# Antibody design against a VapC-family PIN domain: substitutions at the paratope, one design at a time

The residue to watch on this target is an arginine near the end of a helix, followed at once by a tyrosine and a glycine. It offers a binder a positive charge right beside a turn in the chain. The target is a VapC toxin family PIN domain ribonuclease from Phreatobacter, and the binder is an antibody Fv with a heavy chain (H:) and a light chain (L:).

Target: MDAIDTNILVRIIIRDDEDMYRRAAAALSQGPVLVPTTVLLEAEWVLRGRYGLDRDAIADSLTAFLGLPQVETQTPDAIHSALKLMRAGIDFADALHLSTAAPARRFVTLDVPLARRAQRLATPTPVSLA

Starting design: VH: EVQLQESGPSLVKPSQTLSLTCSVTGVSVKSYNWNWIRKFPGNKFEYMGYILIIGYVVYNPSLKSRISFTRDTSKNQFYLKLNSVTTEDTATYYCAISLNKIWGAGTTVTVSS VL: DVVMTQSPVSLPVSLGDQASISCRSSQSLEELDFGGSVHWFLQKPGQSPKLLIYKVSNRASGVPDRFSGSGSGTDFTFKISRVEAEDLGVYFCFQDDIFPYTFGGGTKLEIK

Co-folded model of the target and the binder:
Amino acid sequence: MDAIDTNILVRIIIRDDEDMYRRAAAALSQGPVLVPTTVLLEAEWVLRGRYGLDRDAIADSLTAFLGLPQVETQTPDAIHSALKLMRAGIDFADALHLSTAAPARRFVTLDVPLARRAQRLATPTPVSLA
Amino acid sequence: EVQLQESGPSLVKPSQTLSLTCSVTGVSVKSYNWNWIRKFPGNKFEYMGYILIIGYVVYNPSLKSRISFTRDTSKNQFYLKLNSVTTEDTATYYCAISLNKIWGAGTTVTVSS
Amino acid sequence: DVVMTQSPVSLPVSLGDQASISCRSSQSLEELDFGGSVHWFLQKPGQSPKLLIYKVSNRASGVPDRFSGSGSGTDFTFKISRVEAEDLGVYFCFQDDIFPYTFGGGTKLEIK
């Protein structure tokens, strides 16, 4: 099983370069592929900063890509939770942090807005302001 | 093989909404990203934004409060609406496919009272 | 926004001359990474823009080899080795690397 990088993911979602798209699609057609969690984090940053996508467009694009039958993630439940938190207004990096902290008793932050939002949401790990 | 053609009014009054249609042949509107670009008098282009394959829209922040894109996959068309136009919106409007940068012929819109 | 500063605004030539057009970006633009690149278009009177050079240096299908592009970072150059009458019109650089995407101001290639 191969792992894919951010550029493969982004070229499939955006399809702004047909040659790069065909090469990325060929990589996906060879069999199951793993999307590392850090690739998902970088993909969100690229889609927002380089391509101008808003929150809902990024969440839907990543959800659609991860829904492909050959695409696997390291922690599927955590990724699903992070996308749900993102749609609810939490920055994707924070959503991933909260959703991948599972064995921890709580997630400690200095970010008052994050702590406040998390108290209103069913986050996978309880959030405490330091 | 891919062909795009813009259509709509050539004259719009200030404060009205400009509505343009891009008609597509040779490929499905559903299968590609689609762009709107305009060219002002004096050879200045502005990239207005695009529609993603999944149907979401990305707008130039300079226009975000006034602009909307939609598409109709059954008619193989996509659309531009620009609200509250002024004489500064006078331009030739182009639609384009993202992948191979093929542009339509363009349609000139004058905003004048 | 990335500003694409194109020079000259007007480029008078005789047929058979070499032509050179410069485009400078206000920020460094990455090649072969995420996002896009720098491209060159020609718009002839009454026509839509046509792609000539994509990703800095690649000629589009059917584009003669007298057209070339080069550059990196903030500085990009478009050249015609021997100008022909069919080459007259307005040339634009365009970046699709950093949204919102932006065009240069254009260079009119015209006969002396």
């Amino acid at each position: 099983m191969d792992a894919i990088d951010t550029n493969i993911l982004v070229r499939i979602i955006i399809r702004d370069d047909e040659d790069m798209y065909r090469r990325a699609a060929a990589a996906l057609s060879q069999g199951p592929v793993l999307v590392p969690t850090t690739v998902l984090l970088e993909a969100e940053w690229v889609l927002r900063g380089r391509y101008g996508l808003d929150r809902d467009a990024i969440a839907d694009s990543l959800t659609a890509f991860l829904g492909l039958p050959q695409v696997e993630t390291q922690t599927p439940d955590a990724i699903h939770s992070a996308l749900k938190l993102m749609r609810a207004g939490i920055d994707f990096a924070d959503a991933l942090h909260l959703s991948t902290a599972a064995p921890a008793r709580r997630f400690v932050t200095l970010d008052v807005p994050l702590a406040r939002r998390a108290q209103r949401l069913a986050t996978p790990t309880p959030v405490s302001l330091a | 093989e891919v062909q795009l053609q813009e259509s709509g009014p050539s004259l719009v009054k200030p404060s009205q909404t400009l509505s343009l249609t891009c008609s597509v042949t040779g490929v499905s509107v559903k299968s590609y990203n689609w762009n709107w670009i305009r060219k002002f008098p004096g050879n200045k282009f502005e990239y207005m934004g695009y529609i993603l394959i999944i149907g979401y829209v990305v707008y130039n922040p300079s226009l975000k409060s006034r602009i909307s894109f939609t598409r109709d996959t059954s008619k193989n068309q996509f659309y531009l609406k620009l609200n509250s136009v002024t004489t500064e919106d006078t331009a030739t409007y182009y639609c384009a496919i993202s992948l191979n940068k093929i542009w339509g012929a363009g349609t000139t819109v004058t905003v004048s009272s | 926004d990335v500003v694409m500063t194109q020079s000259p605004v007007s480029l008078p030539v005789s047929l058979g001359d070499q032509a050179s057009i410069s485009c400078r970006s206000s920020q460094s633009l990455e090649e072969l990474d995420f996002g896009g690149s720098v491209h060159w278009f020609l718009q002839k009177p009454g026509q839509s823009p046509k792609l000539l050079i994509y990703k800095v240096s690649n000629r589009a299908s059917g584009v003669p080899d007298r057209f070339s592009g080069s550059g990196s970072g903030t500085d990009f150059t478009f050249k015609i080795s021997r100008v022909e009458a069919e080459d007259l019109g307005v040339y634009f650089c365009f970046q699709d690397d950093i949204f919102p995407y932006t065009f240069g101001g254009g260079t009119k290639l015209e006969i002396k």

Numbering runs sequentially along each chain, not by an antibody scheme. Residues without a prefix belong to the target, so that arginine is R50. In the starting model, L:D97 forms a salt bridge with it while L:F99 rests on neighbouring Y51 and G52. The heavy chain covers another stretch, from I14 to D17 and across to A57 and D60.

The structures here are modelled, and every verdict on binding is also computed, from how a structure prediction model scored the interface. Nothing was measured, so whether any of these designs really binds is unknown. Each design is compared with the reference, meaning the best design so far.

## L:F99M

The L:F99M variant is predicted to show weaker binding than the reference, so the starting design stays in place. L:F99 is in CDR-L3, where its ring lies against Y51 and G52. The model can't place the methionine with any confidence, so there is no new contact to describe. A likely reason is the loss of the flat aromatic ring, which a flexible thioether chain doesn't replace.

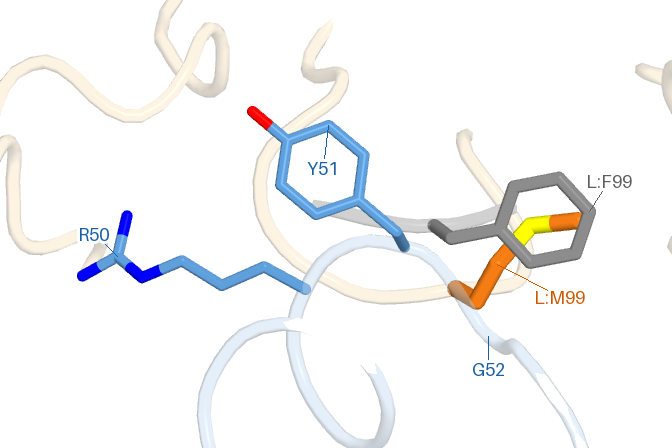
Close-up of L:F99M with the old side chain in gray, the new one in orange and target residues R50, Y51 and G52 in blue. Here and below, any dashes link polar atoms that lie close in one sampled model; the text goes by what most predictions agree on, which may be fewer bonds.

## H:Y56R

For binding to the target, H:Y56R is predicted to be strongly beneficial, and it becomes the new reference. This CDR-H2 residue faces A57 and D60. The tyrosine touches both and hydrogen-bonds to D60; the arginine keeps the A57 contact and forms a salt bridge with D60. Placing a positive charge beside an acidic residue probably explains much of the gain. In the same model, R15 also picks up hydrogen bonds from the H:S31 backbone and from H:Y32.

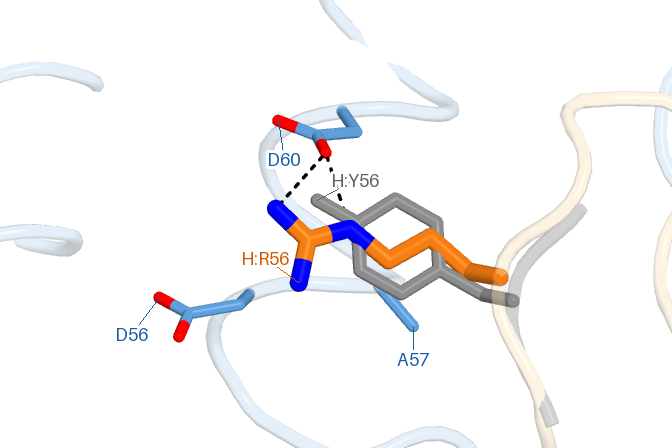
Close-up of H:Y56R with target residues D56, A57 and D60.

## L:Y101M

Our model estimated that L:Y101M diminished predicted binding, so the reference keeps its tyrosine. L:Y101, in CDR-L3, makes only glancing contact with R50 and Y51, and the methionine makes no lasting contact at all. The L:F34 backbone gains hydrogen bonds to R11 and Y51, but they don't rescue the prediction. Losing an aromatic ring at the edge of R50 may be the cost, though contacts this slight are thin evidence.

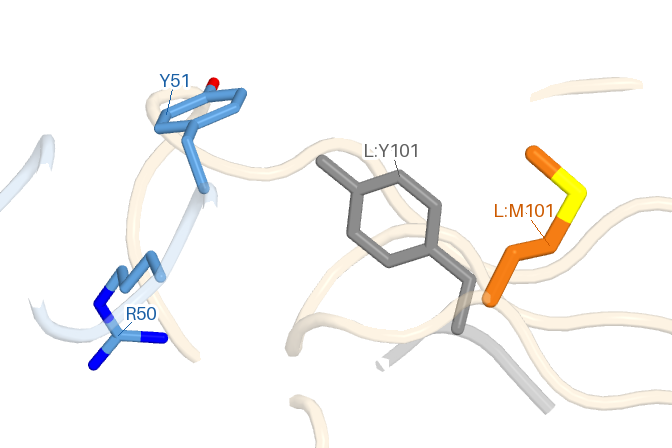
Close-up of L:Y101M with target residues R50 and Y51.

## H:N33L/H:R56Y

H:N33L/H:R56Y: predicted binding deteriorates sharply versus the reference, and neither substitution is kept. In CDR-H1, the H:N33 side chain hydrogen-bonds to the backbone of I14. Leucine still rests on I14 but has no polar group to make that bond. In CDR-H2, restoring tyrosine at H:56 brings back a hydrogen bond to D60 in place of the salt bridge. The two changes came together, so the loss can't be divided between them, but giving up the charge pair with D60 fits the earlier result at H:56.

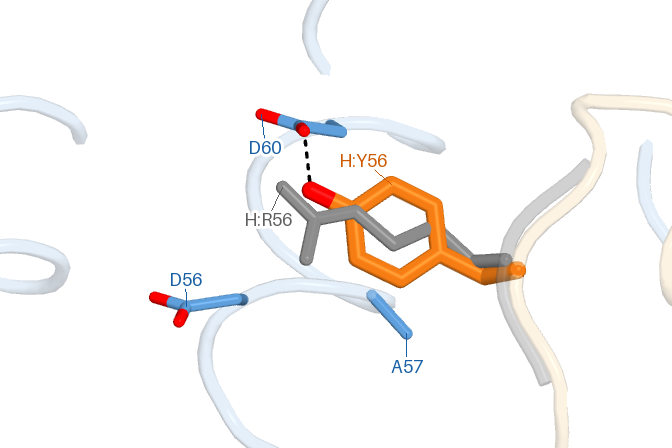
Close-up of H:R56Y with target residues D56, A57 and D60.

## L:G35W

The L:G35W variant is expected to show weaker binding than the reference, which is unchanged. L:G35 is in CDR-L1, and its backbone hydrogen-bonds to R11 and Y51. Tryptophan gives up those bonds and spreads over T6, N7, V10, V46 and R50. That is far more surface contact, yet neighbouring L:F34 loses its hold on T6 and E42. The inference is crowding: the bulky ring seems to take space that its neighbour was using.

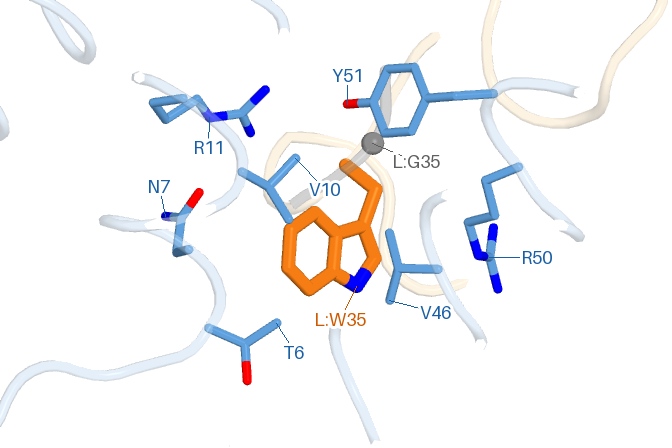
Close-up of L:G35W with target residues T6, N7, V10, R11, V46, R50 and Y51.

## H:L52W

For binding to the target, H:L52W is predicted to be detrimental, and leucine stays. H:L52, in CDR-H2, sits against L53. Tryptophan reaches I13 and I14 as well, and its side chain hydrogen-bonds to the I14 backbone. Meanwhile R15 loses its hydrogen bonds from H:S31 and H:Y32. The extra bulk probably disturbs the neighbouring loop more than the added contacts repay.

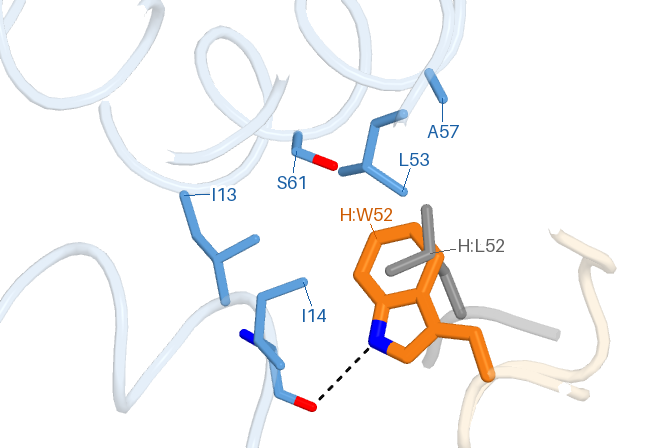
Close-up of H:L52W with target residues I13, I14, L53, A57 and S61.

## H:N33H/H:I53W

Our model estimated that H:N33H/H:I53W diminished predicted binding by a large margin, so neither is carried forward. The histidine at H:33 keeps the hydrogen bond to the I14 backbone but now leans on D16 instead of I14. The tryptophan at H:53, in CDR-H2, still covers R15 and adds a hydrogen bond to the I13 backbone. Elsewhere, H:Y32 loses its hydrogen bond to R15. Too much bulk in this tight stretch is a reasonable guess, but the pair doesn't show which substitution does the harm.

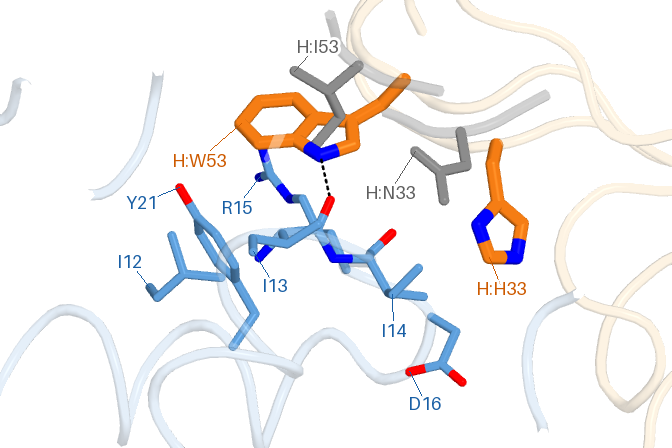
Close-up of H:N33H and H:I53W with target residues I12, I13, I14, R15, D16 and Y21.

## L:F34Y

L:F34Y: predicted binding holds steady versus the reference, which keeps its phenylalanine. L:F34, in CDR-L1, lies among T6, N7, E42 and V46. Tyrosine keeps all four contacts and adds a hydrogen bond to E42. The retained aromatic ring probably accounts for the tie, with the new polar contact adding nothing the model rewards.

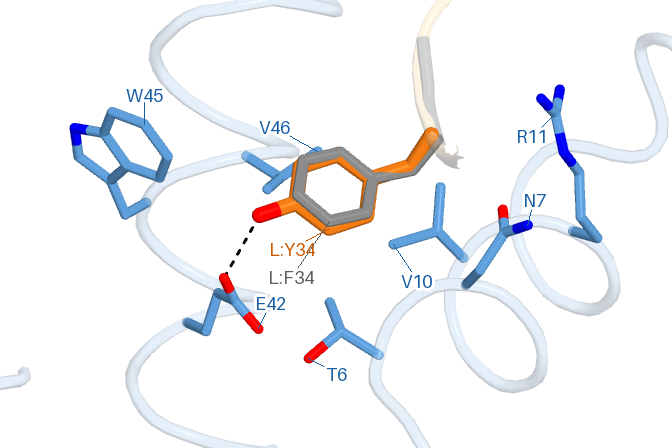
Close-up of L:F34Y with target residues T6, N7, V10, R11, E42, W45 and V46.

## L:E30L/L:D33P

The L:E30L/L:D33P variant is predicted to show binding on par with the reference, which stays as it is. Both residues are in CDR-L1. L:E30 only grazes R50, and leucine there touches nothing steadily. L:D33 uses its backbone to hydrogen-bond to N7 and R11, and proline loses both bonds. New contacts appear nearby, with L:L32 on W45 and L:I98 on R50, and these may offset the loss.

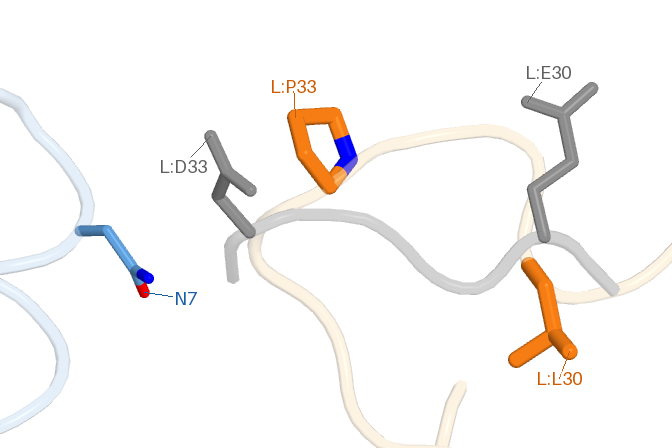
Close-up of L:E30L and L:D33P with target residue N7.

## H:Y32H/H:I53P

For binding to the target, H:Y32H/H:I53P is predicted to be beneficial, and the pair becomes the new reference. In CDR-H1, H:Y32 holds R15 through a hydrogen bond and surface contact, while its histidine replacement only brushes R15 and E18. In CDR-H2, H:I53 lies on R15, and its proline replacement rests on I14 instead. H:L52 now reaches I14 too. Compact, nonpolar proline beside nonpolar I14 is a plausible source of the gain, but the two substitutions were not tested apart.

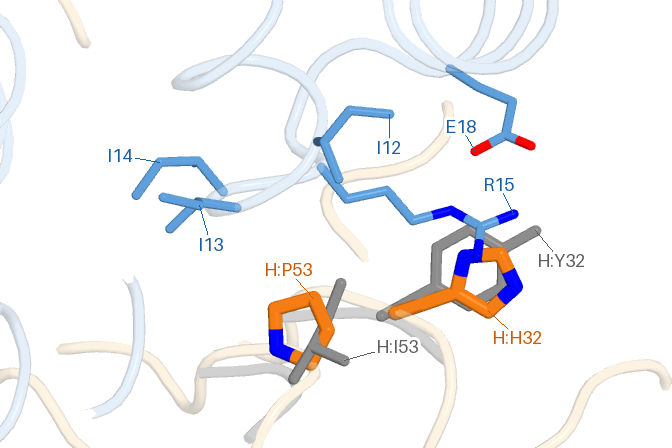
Close-up of H:Y32H and H:I53P with target residues I12, I13, I14, R15 and E18.

## H:L99H/L:D97N

Our model estimated that H:L99H/L:D97N boosted predicted binding, and both substitutions enter the reference. In CDR-H3, H:L99 sits against E18, while histidine moves over to D16. In CDR-L3, L:D97 forms a salt bridge with R50, and asparagine replaces it with a hydrogen bond. A polar side chain should suit the acidic surroundings of H:99 better than leucine does. The share owed to each change remains unknown.

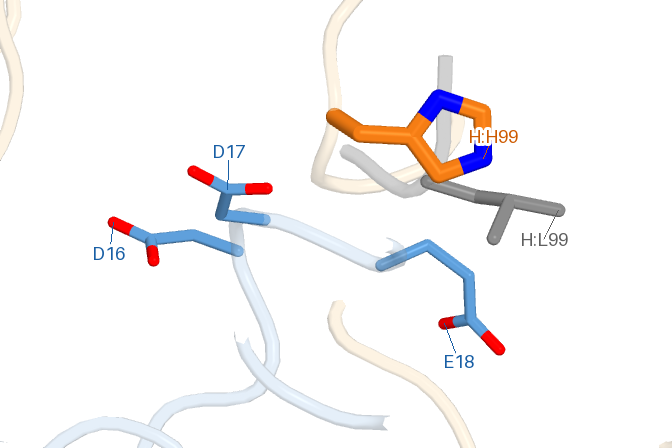
Close-up of H:L99H with target residues D16, D17 and E18.

## L:E31H

L:E31H: predicted binding holds steady versus the reference, and glutamate stays. L:E31, in CDR-L1, forms a salt bridge with R50, whereas histidine makes only light contact there. That looks like a real loss on paper. However, the L:E30 backbone gains a hydrogen bond to R50, and R50 still has L:N97 as a partner, which may be why the charge pair isn't missed.

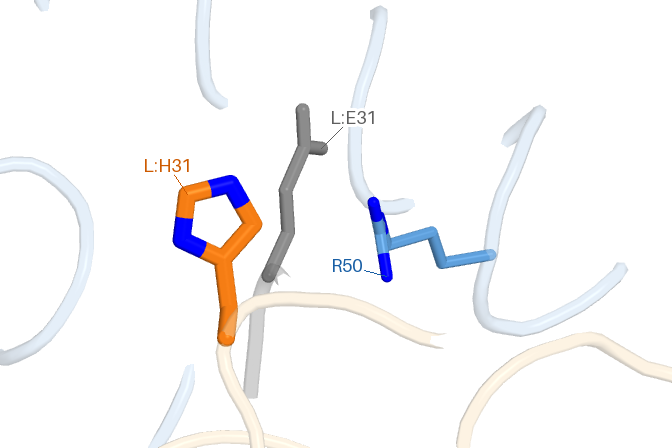
Close-up of L:E31H with target residue R50.

## L:Y54F/L:Y101F

The L:Y54F/L:Y101F variant is expected to show binding on par with the reference, which is retained. L:Y54 is a framework residue with no steady target contact, before or after the change. L:Y101 keeps its light touch on R50 and Y51 as phenylalanine. Compared with the methionine tried earlier at L:101, this suggests that the ring matters more than the hydroxyl.

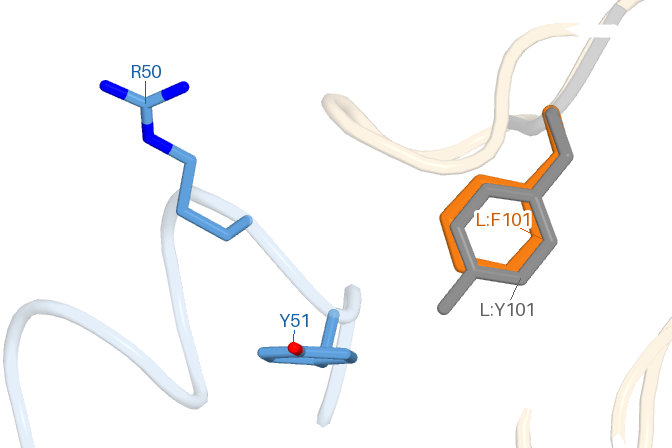
Close-up of L:Y101F with target residues R50 and Y51.

## H:N33L/H:S98E

For binding to the target, H:N33L/H:S98E is predicted to be detrimental, and the reference stands. Leucine at H:33 again exchanges the hydrogen bond to the I14 backbone for plain contact with I14. In CDR-H3, both serine and glutamate at H:98 rest on D16, but glutamate also puts a negative charge close to E18. Repulsion between like charges could contribute, as could the lost hydrogen bond; the pair doesn't separate them.

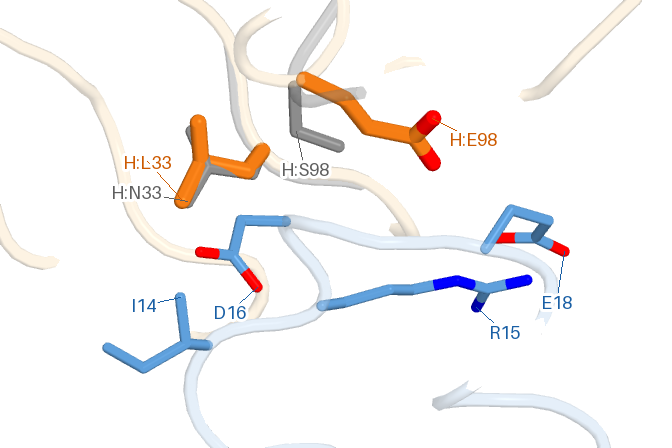
Close-up of H:N33L and H:S98E with target residues I14, R15, D16 and E18.

## L:D33E/L:N97T

Our model estimated that L:D33E/L:N97T did not change predicted binding, and neither is adopted. L:D33 lightly touches N7 and R11. Glutamate gains a backbone hydrogen bond to N7 but brings its negative charge near D5. At L:97, threonine still hydrogen-bonds to R50, now through its backbone. Keeping that link to R50 may help explain the tie.

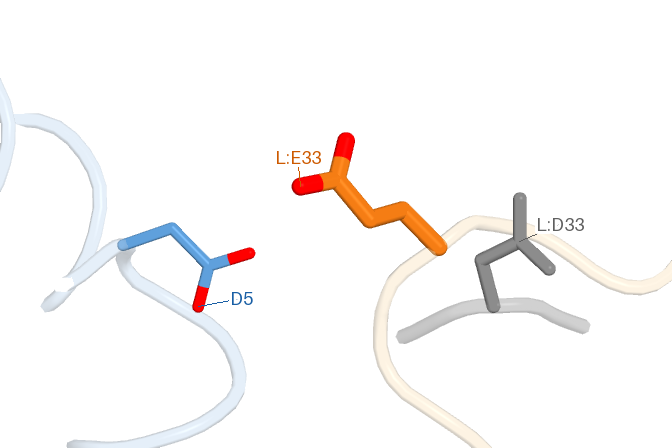
Close-up of L:D33E with target residue D5.

## H:I54Y

H:I54Y: predicted binding deteriorates sharply versus the reference, so isoleucine stays. H:I54, in CDR-H2, lies against D60 and S61. Tyrosine keeps S61 and adds side-chain hydrogen bonds to S61 and to the A57 backbone, but loses its contact with D60. The contact list alone doesn't account for so large a drop. The larger ring may simply fit poorly here.

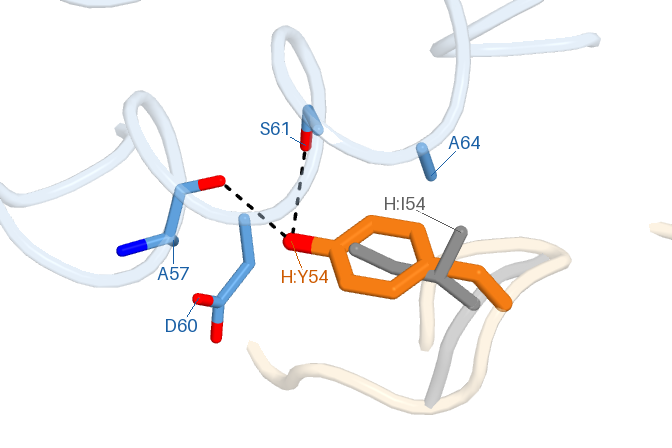
Close-up of H:I54Y with target residues A57, D60, S61 and A64.

## H:L52I/H:H99Q

The H:L52I/H:H99Q variant is predicted to show binding on par with the reference, which doesn't change. Isoleucine at H:52 keeps I14 but gives up L53. Glutamine at H:99 stays on D16, as histidine does. Both replacements resemble the originals, one aliphatic and one polar, which probably explains the tie.

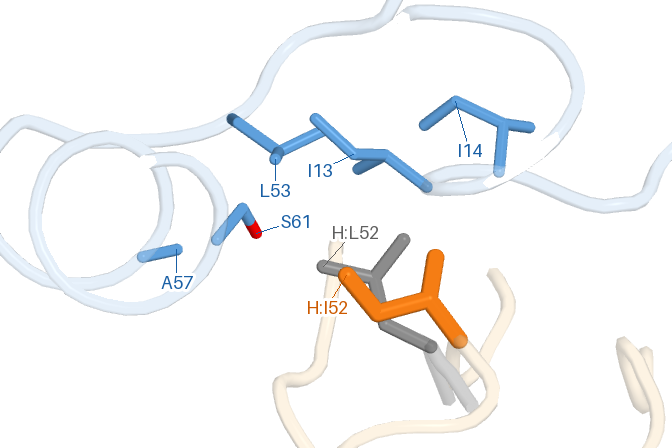
Close-up of H:L52I with target residues I13, I14, L53, A57 and S61.

## The best design overall

The best design is the reference set by H:L99H/L:D97N. It carries H:Y32H, H:I53P, H:Y56R, H:L99H and L:D97N, and its predicted binding is far stronger than that of the starting design.

Final design: VH: EVQLQESGPSLVKPSQTLSLTCSVTGVSVKSHNWNWIRKFPGNKFEYMGYILPIGRVVYNPSLKSRISFTRDTSKNQFYLKLNSVTTEDTATYYCAISHNKIWGAGTTVTVSS VL: DVVMTQSPVSLPVSLGDQASISCRSSQSLEELDFGGSVHWFLQKPGQSPKLLIYKVSNRASGVPDRFSGSGSGTDFTFKISRVEAEDLGVYFCFQDNIFPYTFGGGTKLEIK

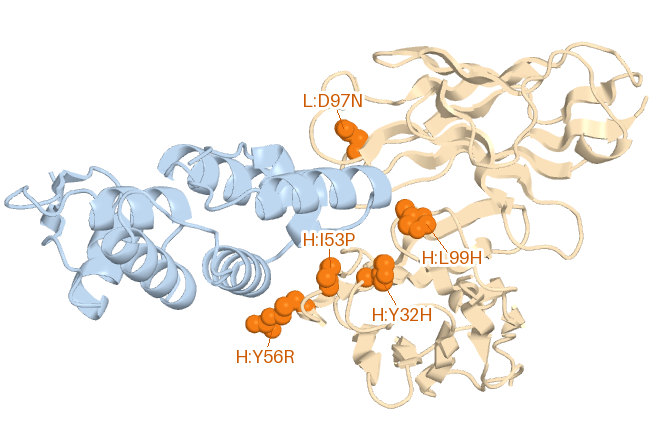
The whole final complex, with the target in pale blue, the binder in pale orange and the side chains that differ from the start as orange spheres.

## What this target wants from a binder

The predictions favor, above all, a positive charge at H:56, where arginine pairs with D60. Tyrosine there does worse, as the original H:Y56R comparison shows on its own.

The rest of CDR-H2 favors modest, nonpolar side chains. Leucine suits H:52, isoleucine looks tolerable there, and tryptophan is too much. Isoleucine at H:54 is clearly favored over tyrosine. Proline at H:53 belongs to an improved pair and tryptophan to a poor one, so a compact residue is the better bet, though not a proven one.

At H:33, keep asparagine and its hydrogen bond to the I14 backbone. Leucine and histidine appear only in losing combinations, so this advice is tentative. H:32 accepts histidine, at least alongside H:I53P. Near D16 and E18, polar histidine or glutamine looks suitable at H:99, and an added acid at H:98 is best avoided, again with the doubt that comes from paired changes.

On the light chain, the predictions favor aromatic rings at L:34, L:99 and L:101, and glycine at L:35. For R50, a hydrogen-bonding partner at L:97 appears sufficient, and L:31 need not be acidic. L:30 and L:33 tolerate the changes tried. The broader lesson is that extra contacts don't guarantee a better prediction: several bulky aromatic substitutions gain contacts and still lose ground. Matching charge and size to each spot is the safer guide.